The surface covered by the binder lay on a putative pre-16S rRNA nuclease from Candidatus Magasanikbacteria. It combined a stretch of strand and loop near the N-terminus with a helical region near the C-terminus, and offered both nonpolar and charged side chains.

Target sequence, possibly one domain of the protein: MYPILGIDYGTARIGCAIADAATHIPLPHATIQVKTKEDAFARIVRMVSDERIATVVVGLPLGQEGKETPMSAKAHAFGEELKQKINANVVFEDERYTSRMGKEASNPKEQRTKGNADQRAAMFIVERFIGRL

Starting minibinder, 77 residues: SNEEDQALIRELDRAIRMVKGWYAKFKQHLKDTKAELKASSSGKDRAALKAKIASIKKQMKQAKGLIADTKQERADV

Modelled complex:
């Protein structure tokens, strides 16, 4: 089951957090700036191989009462396509509504702040998944 | 808005508390693994335990940085 890679999927950025096999505690790992869908997949596939990930947990940003949203549908499609590209297990975690600011970062400091928030969301996704085991 | 700022502060405070709790768990893992290393006589087992100690130390450094960065982000709100 471990290591576990958590994915906070977005069209502009993908937040990553890893809970390793030694401690089972999730920490921020990386934020991927999405250039193209193909590049994003290649970076995740490489991360899964390099970090020897056993399980990938993709957050589904569902709406109120668990209703699918446009973003949750994209995250689900991302996870299903990822299953075809890696040997690790891919599972989904119900990610309750999170307020995501749609504003693009206008300077390097804002880019780091939004990247930190993405990694934090991935960290919480893994924490929720582990807490249900 | 003020309500948005307060919601962000609450999220950052939750994250700080959570990572501080994990830091304490990392400290306990480190202590336990060092004790296991002292008790081990197998060369293969000792190498694995040393690698685990190095990994835990790296994660503790990451957690400390995360706490500091999150506190700075909170202060900037």
């Amino acid at each position: 089951m471990y290591p576990i890679l958590g994915i906070d999927y977005g069209t502009a950025r993908i937040g990553c957090a890893i809970a390793d096999a030694a401690t089972h505690i999730p920490l921020p790992h990386a934020t991927i700036q999405v250039k193209t869908k193909e590049d994003a997949f290649a970076r995740i596939v490489r991360m899964v191989s390099d970090e020897r990930i056993a399980t990938v947990v993709v957050g589904l940003p569902l709406g109120q009462e668990g209703k699918e949203t446009p973003m949750s549908a994209k995250a689900h499609a991302f996870g299903e396509e990822l299953k075809q590209k890696i040997n690790a297990n891919v599972v989904f975690e119900d990610e309750r509504y999170t307020s995501r600011m749609g504003k693009e970062a206008s300077n390097p400091k804002e880019q780091r702040t939004k990247g930190n928030a993405d990694q934090r969301a991935a960290m919480f996704i893994v924490e929720r998944f582990i807490g249900r085991l | 808005s003020n309500e948005e700022d307060q919601a962000l502060i609450r999220e950052l405070d939750r994250a700080i508390r959570m990572v501080k709790g994990w830091y304490a768990k990392f400290k306990q893992h480190l202590k336990d693994t060092k004790a296991e290393l002292k008790a081990s006589s197998s060369g293969k087992d000792r190498a694995a335990l040393k690698a685990k100690i190095a990994s835990i130390k790296k994660q503790m450094k990451q957690a400390k940085g995360l706490i500091a960065d999150t506190k700075q982000e909170r202060a900037d709100v």

All structures and effects described here came from computational prediction, and none was measured.

The binder met the target with two helices. The first ran from target R120, M123, F124 and E127 to target T23, I25 and L27. The second returned past target D20, A22 and P28 toward K109 and T113. Each candidate was made from, and compared with, the best design so far, called the baseline.

Replacing A with R at position 7 was predicted to leave binding essentially unchanged. The alanine, in the first helix, had no stable contact, and the arginine only grazed target Y97. A new salt bridge elsewhere, from binder R14 to target E127, brought no evident benefit. The starting design remained the baseline.

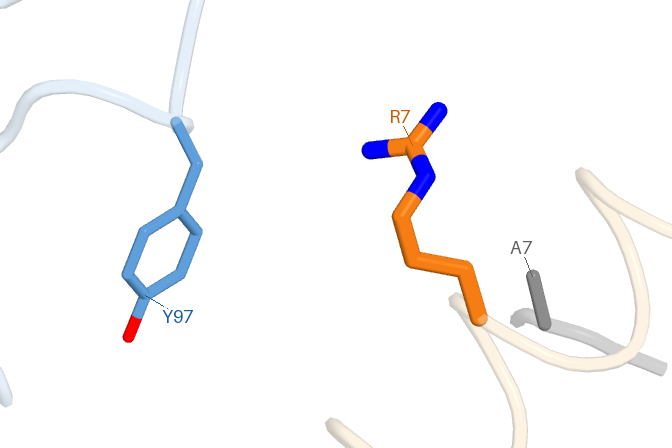
A to R at position 7 near target Y97, with the old side chain in gray, the new one in orange and target residues in blue. Here and below, any dashes link polar atoms that lie close in one sampled model; the description keeps to bonds found in a majority of the models.

With E to A at position 11 and R to K at position 14, the binder was expected to bind much less tightly. In the first helix, E11 had formed a salt bridge with target R120, and R14 had rested against target F124. The candidate could not be placed reliably on the target and was dropped. Losing the charge pair was a plausible cause, although the two replacements were not tested separately.

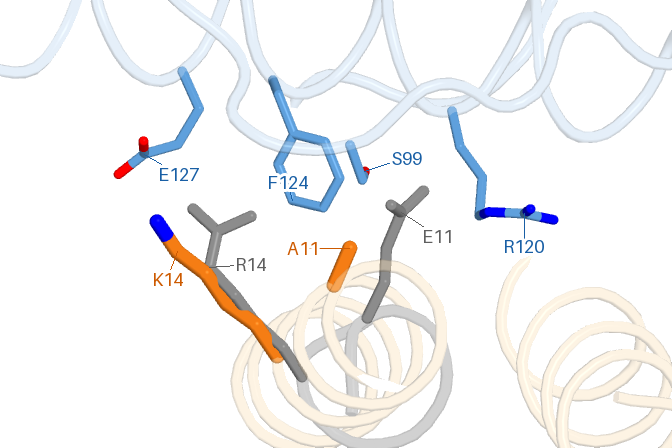
E to A at position 11 and R to K at position 14, with target S99, R120, F124 and E127.

The pairing of A to F at position 15 with M to I at position 18 improved predicted binding. Binder A15 had touched only target R120, whereas F15 also reached P28 and M123, apparently filling space between the target's strand and helix. Binder I18 kept the methionine's contact with target F124 but lost that with E127. The ring's wider reach offered a likely explanation, though neither replacement could be credited alone. Both entered the baseline.

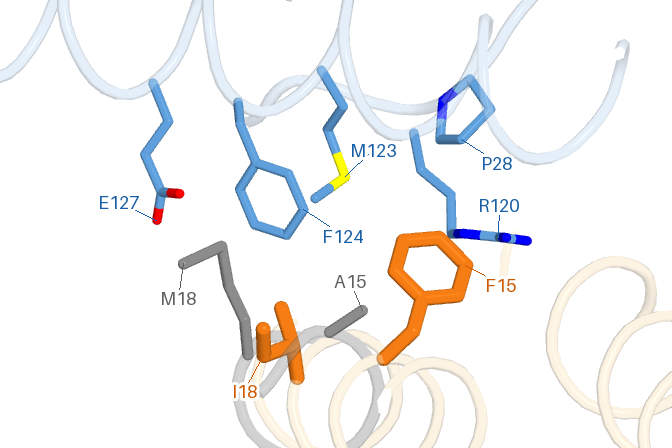
A to F at position 15 and M to I at position 18, with target P28, R120, M123, F124 and E127.

Replacing K with W at position 52 rendered the binder far weaker in the prediction. Both side chains lay against target A22 from the second helix, so the contacts did not explain the loss. The lysine was kept.

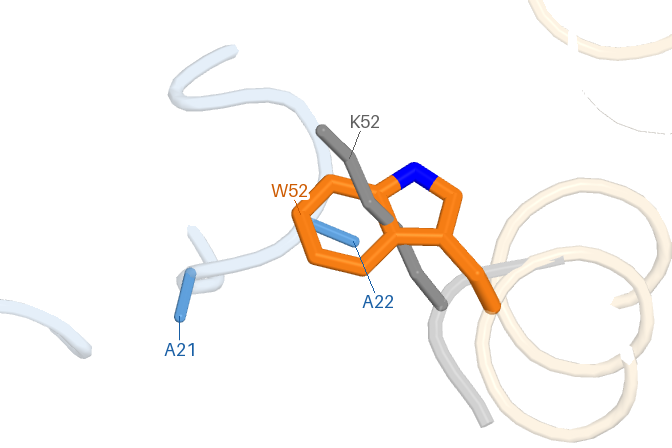
K to W at position 52, with target A21 and A22.

The candidate carrying K to A at position 64 was computed to bind about as tightly as the baseline. Neither residue made a lasting contact with the target, consistent with this second-helix position lying outside the interface. The baseline stood.

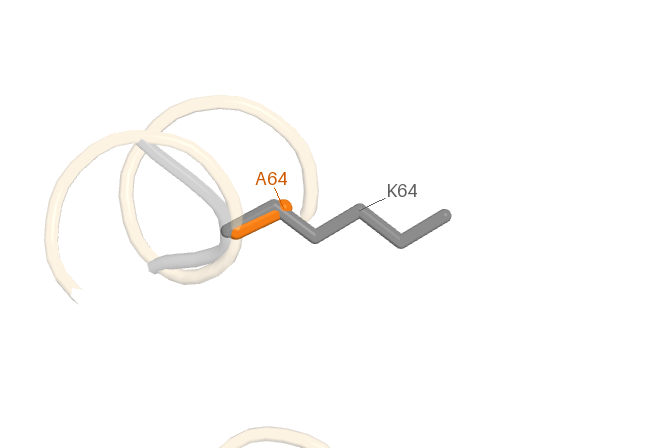
K to A at position 64, with no target residue close enough to be drawn.

The modelled effect of Q to M at position 59 was a large reduction in binding. From the second helix, Q59 had hydrogen-bonded to target D20 and T23. Methionine is similar in size but lacks the amide, which probably left those polar groups without a partner. No dependable binding arrangement emerged, and the glutamine stayed.

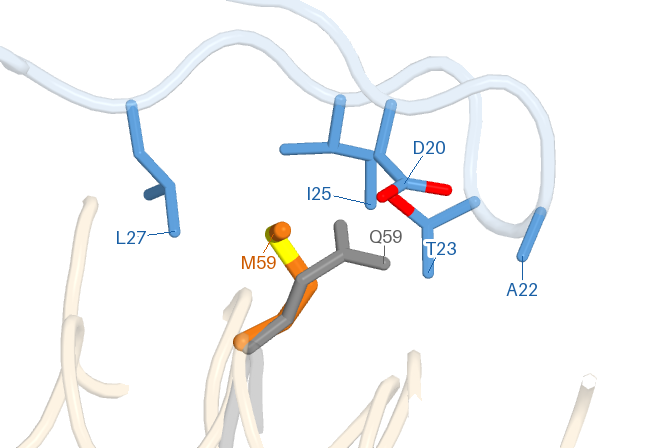
Q to M at position 59, with target D20, A22, T23, I25 and L27.

Together, L to F at position 12 and A to M at position 63 sharply weakened predicted binding. Binder F12 lost the leucine's faint contact with target R120, while M63 brushed target L27, where the alanine had made no stable contact. The binder shifted, separating its E11 from target R120 and its F15 from target P28 and R120. Added bulk may have displaced it, but the responsible replacement was not isolated, and neither was kept.

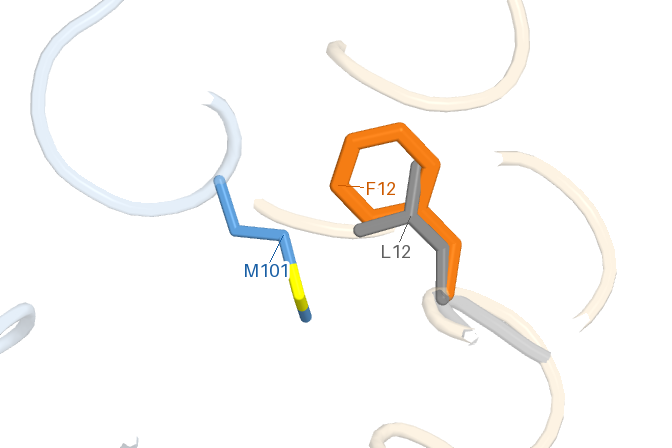
L to F at position 12 near target M101, with the old binder superimposed on the new pose.

With I to H at position 56, the binder was expected to bind far less tightly. The isoleucine, in the second helix, had just skimmed target A22 and T23. Histidine pressed against T23, while binder H29 lost its contact with that residue, K52 lost target A22 and F15 lost target P28. The ring may have crowded the target loop at the expense of its neighbours. It was not adopted.

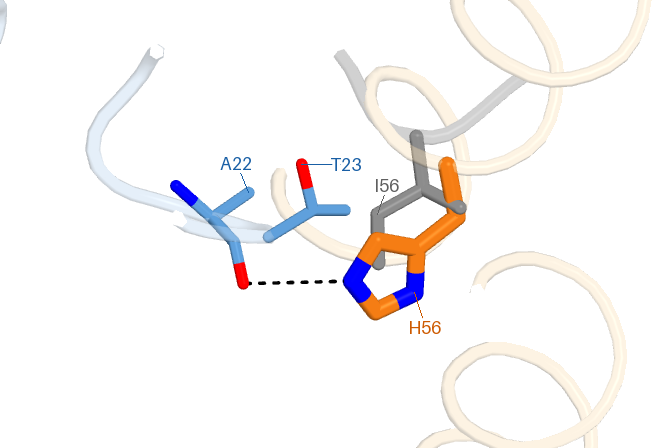
I to H at position 56, with target A22 and T23.

Replacing H with Q at position 29 improved the computed binding. This first-helix residue still lay against target T23, but now also hydrogen-bonded to its backbone. A flexible amide was presumably better able to reach the loop's main chain than the histidine ring. Although binder D76 lost a backbone hydrogen bond to target K109, this candidate became the baseline.

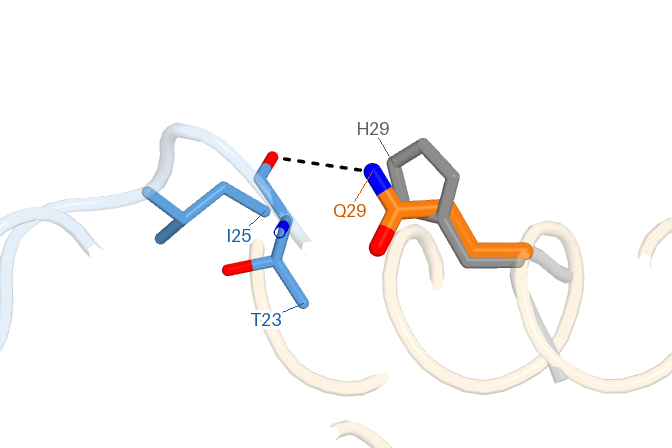
H to Q at position 29, with target T23 and I25.

The combination of L to Y at position 12 and L to I at position 66 made the binder neither appreciably stronger nor weaker in the model. Binder Y12 made only glancing contact with target T113 and R120. Binder I66 kept target P28 and added L27, and D76 gained a salt bridge with target K109, all without net benefit. An aromatic ring could thus be accommodated at position 12, at least in this pairing. The baseline was retained.

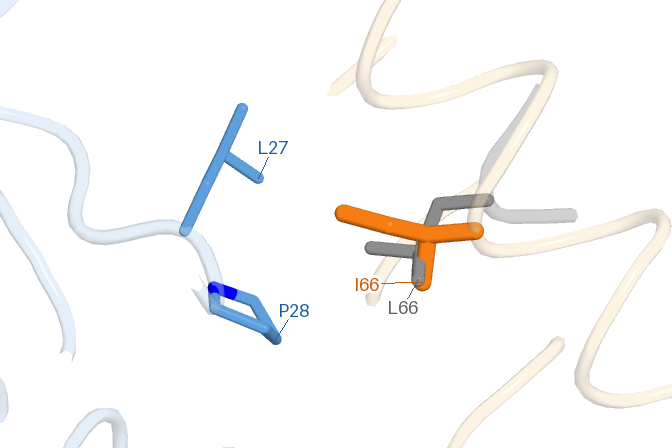
L to I at position 66, with target L27 and P28.

The candidate with E to D at position 4 was predicted to bind about as well as the baseline. Near the start of the first helix, neither acid engaged the target consistently, so shortening the side chain had little to disturb. It was not carried forward.

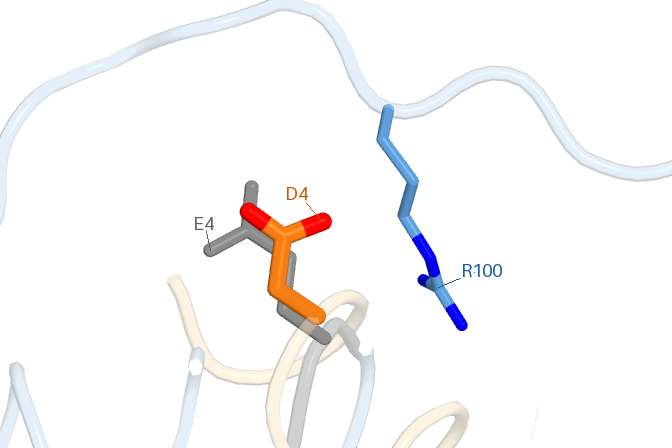
E to D at position 4, with target R100.

The computed effect of E to K at position 73 was a steep fall in binding. From the second helix, E73 had hydrogen-bonded to target N116 and formed a salt bridge with target R120. Lysine put a positive charge beside that arginine, most likely turning attraction into repulsion. The glutamate remained.

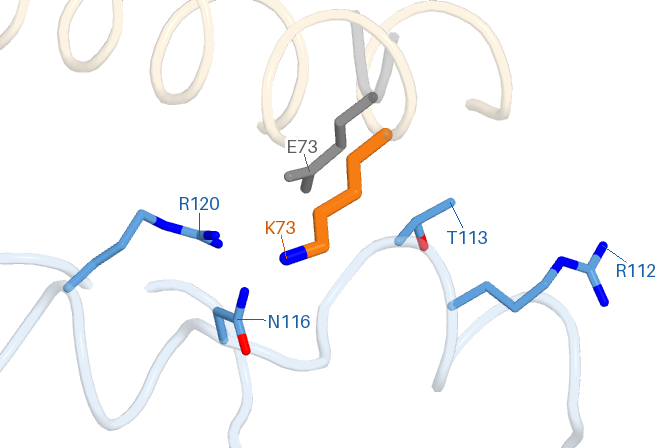
E to K at position 73, with target R112, T113, N116 and R120.

Replacing E with L at position 4 left predicted binding much as it was. Like both acids, leucine found no stable partner on the target. The backbone hydrogen bond between binder D76 and target K109 returned without evident gain, and the baseline did not change.

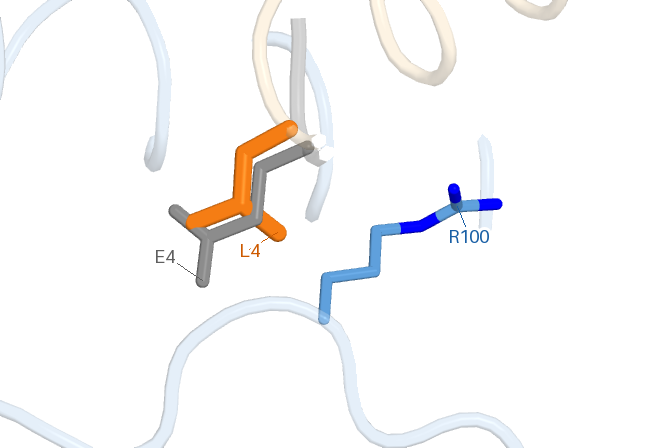
E to L at position 4, with target R100.

With F to K at position 26, the binder was expected to bind much more weakly. The first-helix phenylalanine had covered target T23, I25 and L27. Lysine kept T23 and formed a salt bridge with target D20, but the binder moved, and its Q29 and K52 lost their hold on the target loop. The new charge pair apparently could not substitute for a ring over the nonpolar strand, so F26 was retained.

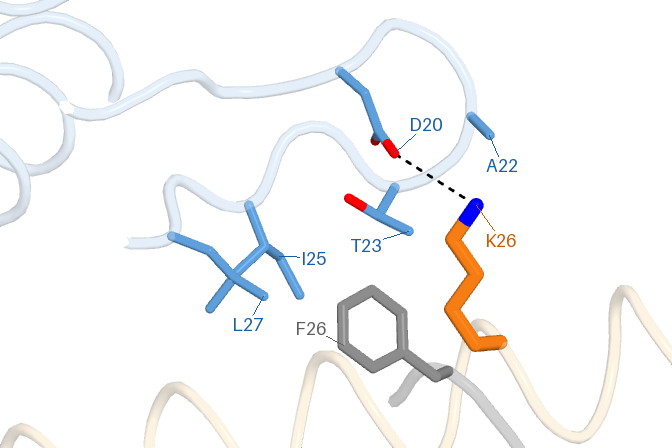
F to K at position 26, with target D20, A22, T23, I25 and L27.

Combining K to I at position 25 with F to D at position 26 severely impaired modelled binding. Binder K25 had leaned on target I25, next to the patch under binder F26, and the candidate yielded no trustworthy placement. As with lysine, a charge in place of the ring probably suited that patch poorly, although the share due to position 25 was unknown. Both replacements were discarded.

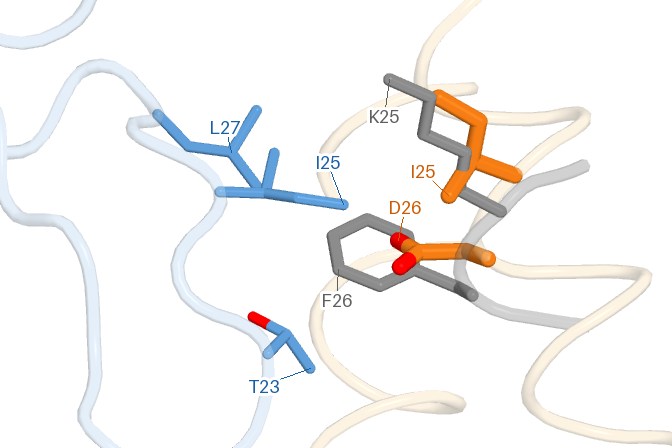
K to I at position 25 and F to D at position 26, with target T23, I25 and L27.

Replacing Q with I at position 59 rendered the binder far weaker in the prediction. Isoleucine nestled against target T23, I25 and L27 but gave up the hydrogen bonds to D20 and T23. Binder Q29 and K52 also lost their loop contacts. Together with the methionine result, this suggested that the site needed hydrogen bonding more than nonpolar contact, and Q59 stayed.

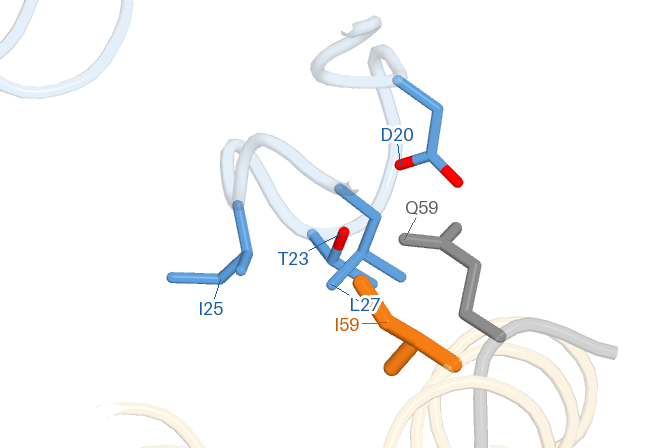
Q to I at position 59, with target D20, T23, I25 and L27.

The candidate carrying W to Y at position 22 was predicted to bind more tightly than the baseline. The first-helix tryptophan had contacted target I25, L27 and M123. Tyrosine kept I25 and M123, exchanged L27 for P26, and hydrogen-bonded to target E127. It seemed to suit a nonpolar patch with an acidic rim, offering a ring to one and a hydroxyl to the other. The replacement was kept.

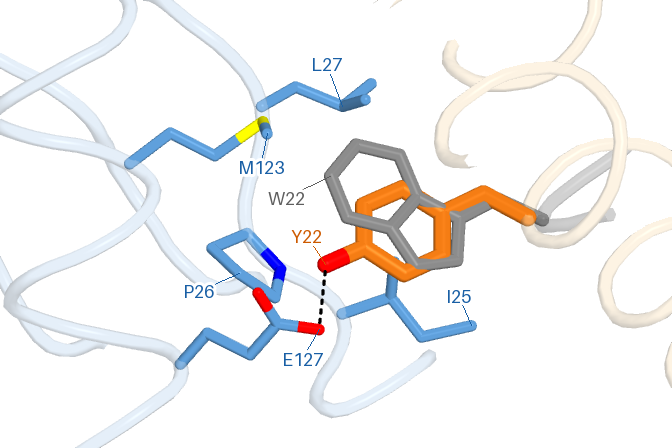
W to Y at position 22, with target I25, P26, L27, M123 and E127.

That candidate was the best design overall. It differed from the start by F15, I18, Y22 and Q29, had a confidently modelled interface, and was predicted to bind far more tightly.

Final sequence: SNEEDQALIRELDRFIRIVKGYYAKFKQQLKDTKAELKASSSGKDRAALKAKIASIKKQMKQAKGLIADTKQERADV

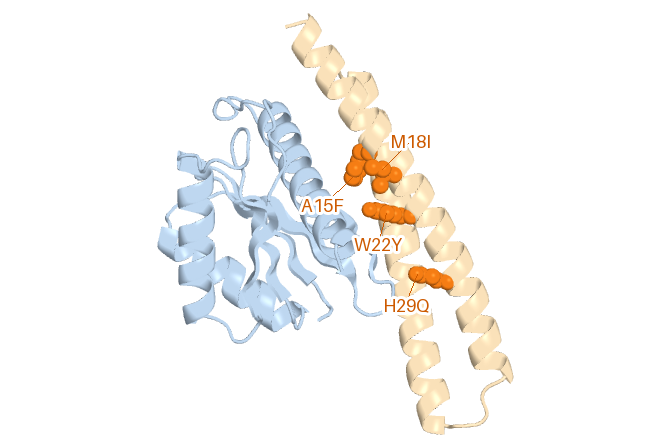
The final complex, with the target in pale blue, the binder in pale orange and the side chains that differ from the start as orange spheres.

For this target, the predictions favored an aromatic core on the binder's first helix. F26 covered target I25 and L27, and Y22 contacted target M123 while hydrogen-bonding to E127. F15, spanning target P28 and M123, was favored jointly with I18 against target F124. At one end of this core, the predictions favored amides at binder positions 29 and 59 to hydrogen-bond with target T23 and, from position 59, D20. At the other, they favored acids facing target R120, clearly at position 73 and probably at position 11.

The predictions argued against a charge at binder position 26, a nonpolar side chain at 59, a positive charge at 73, and the rings tried at 52 and 56 beside the target loop. Replacements at binder positions 4, 7 and 64, and extra contacts with target K109, offered no clear predicted gain.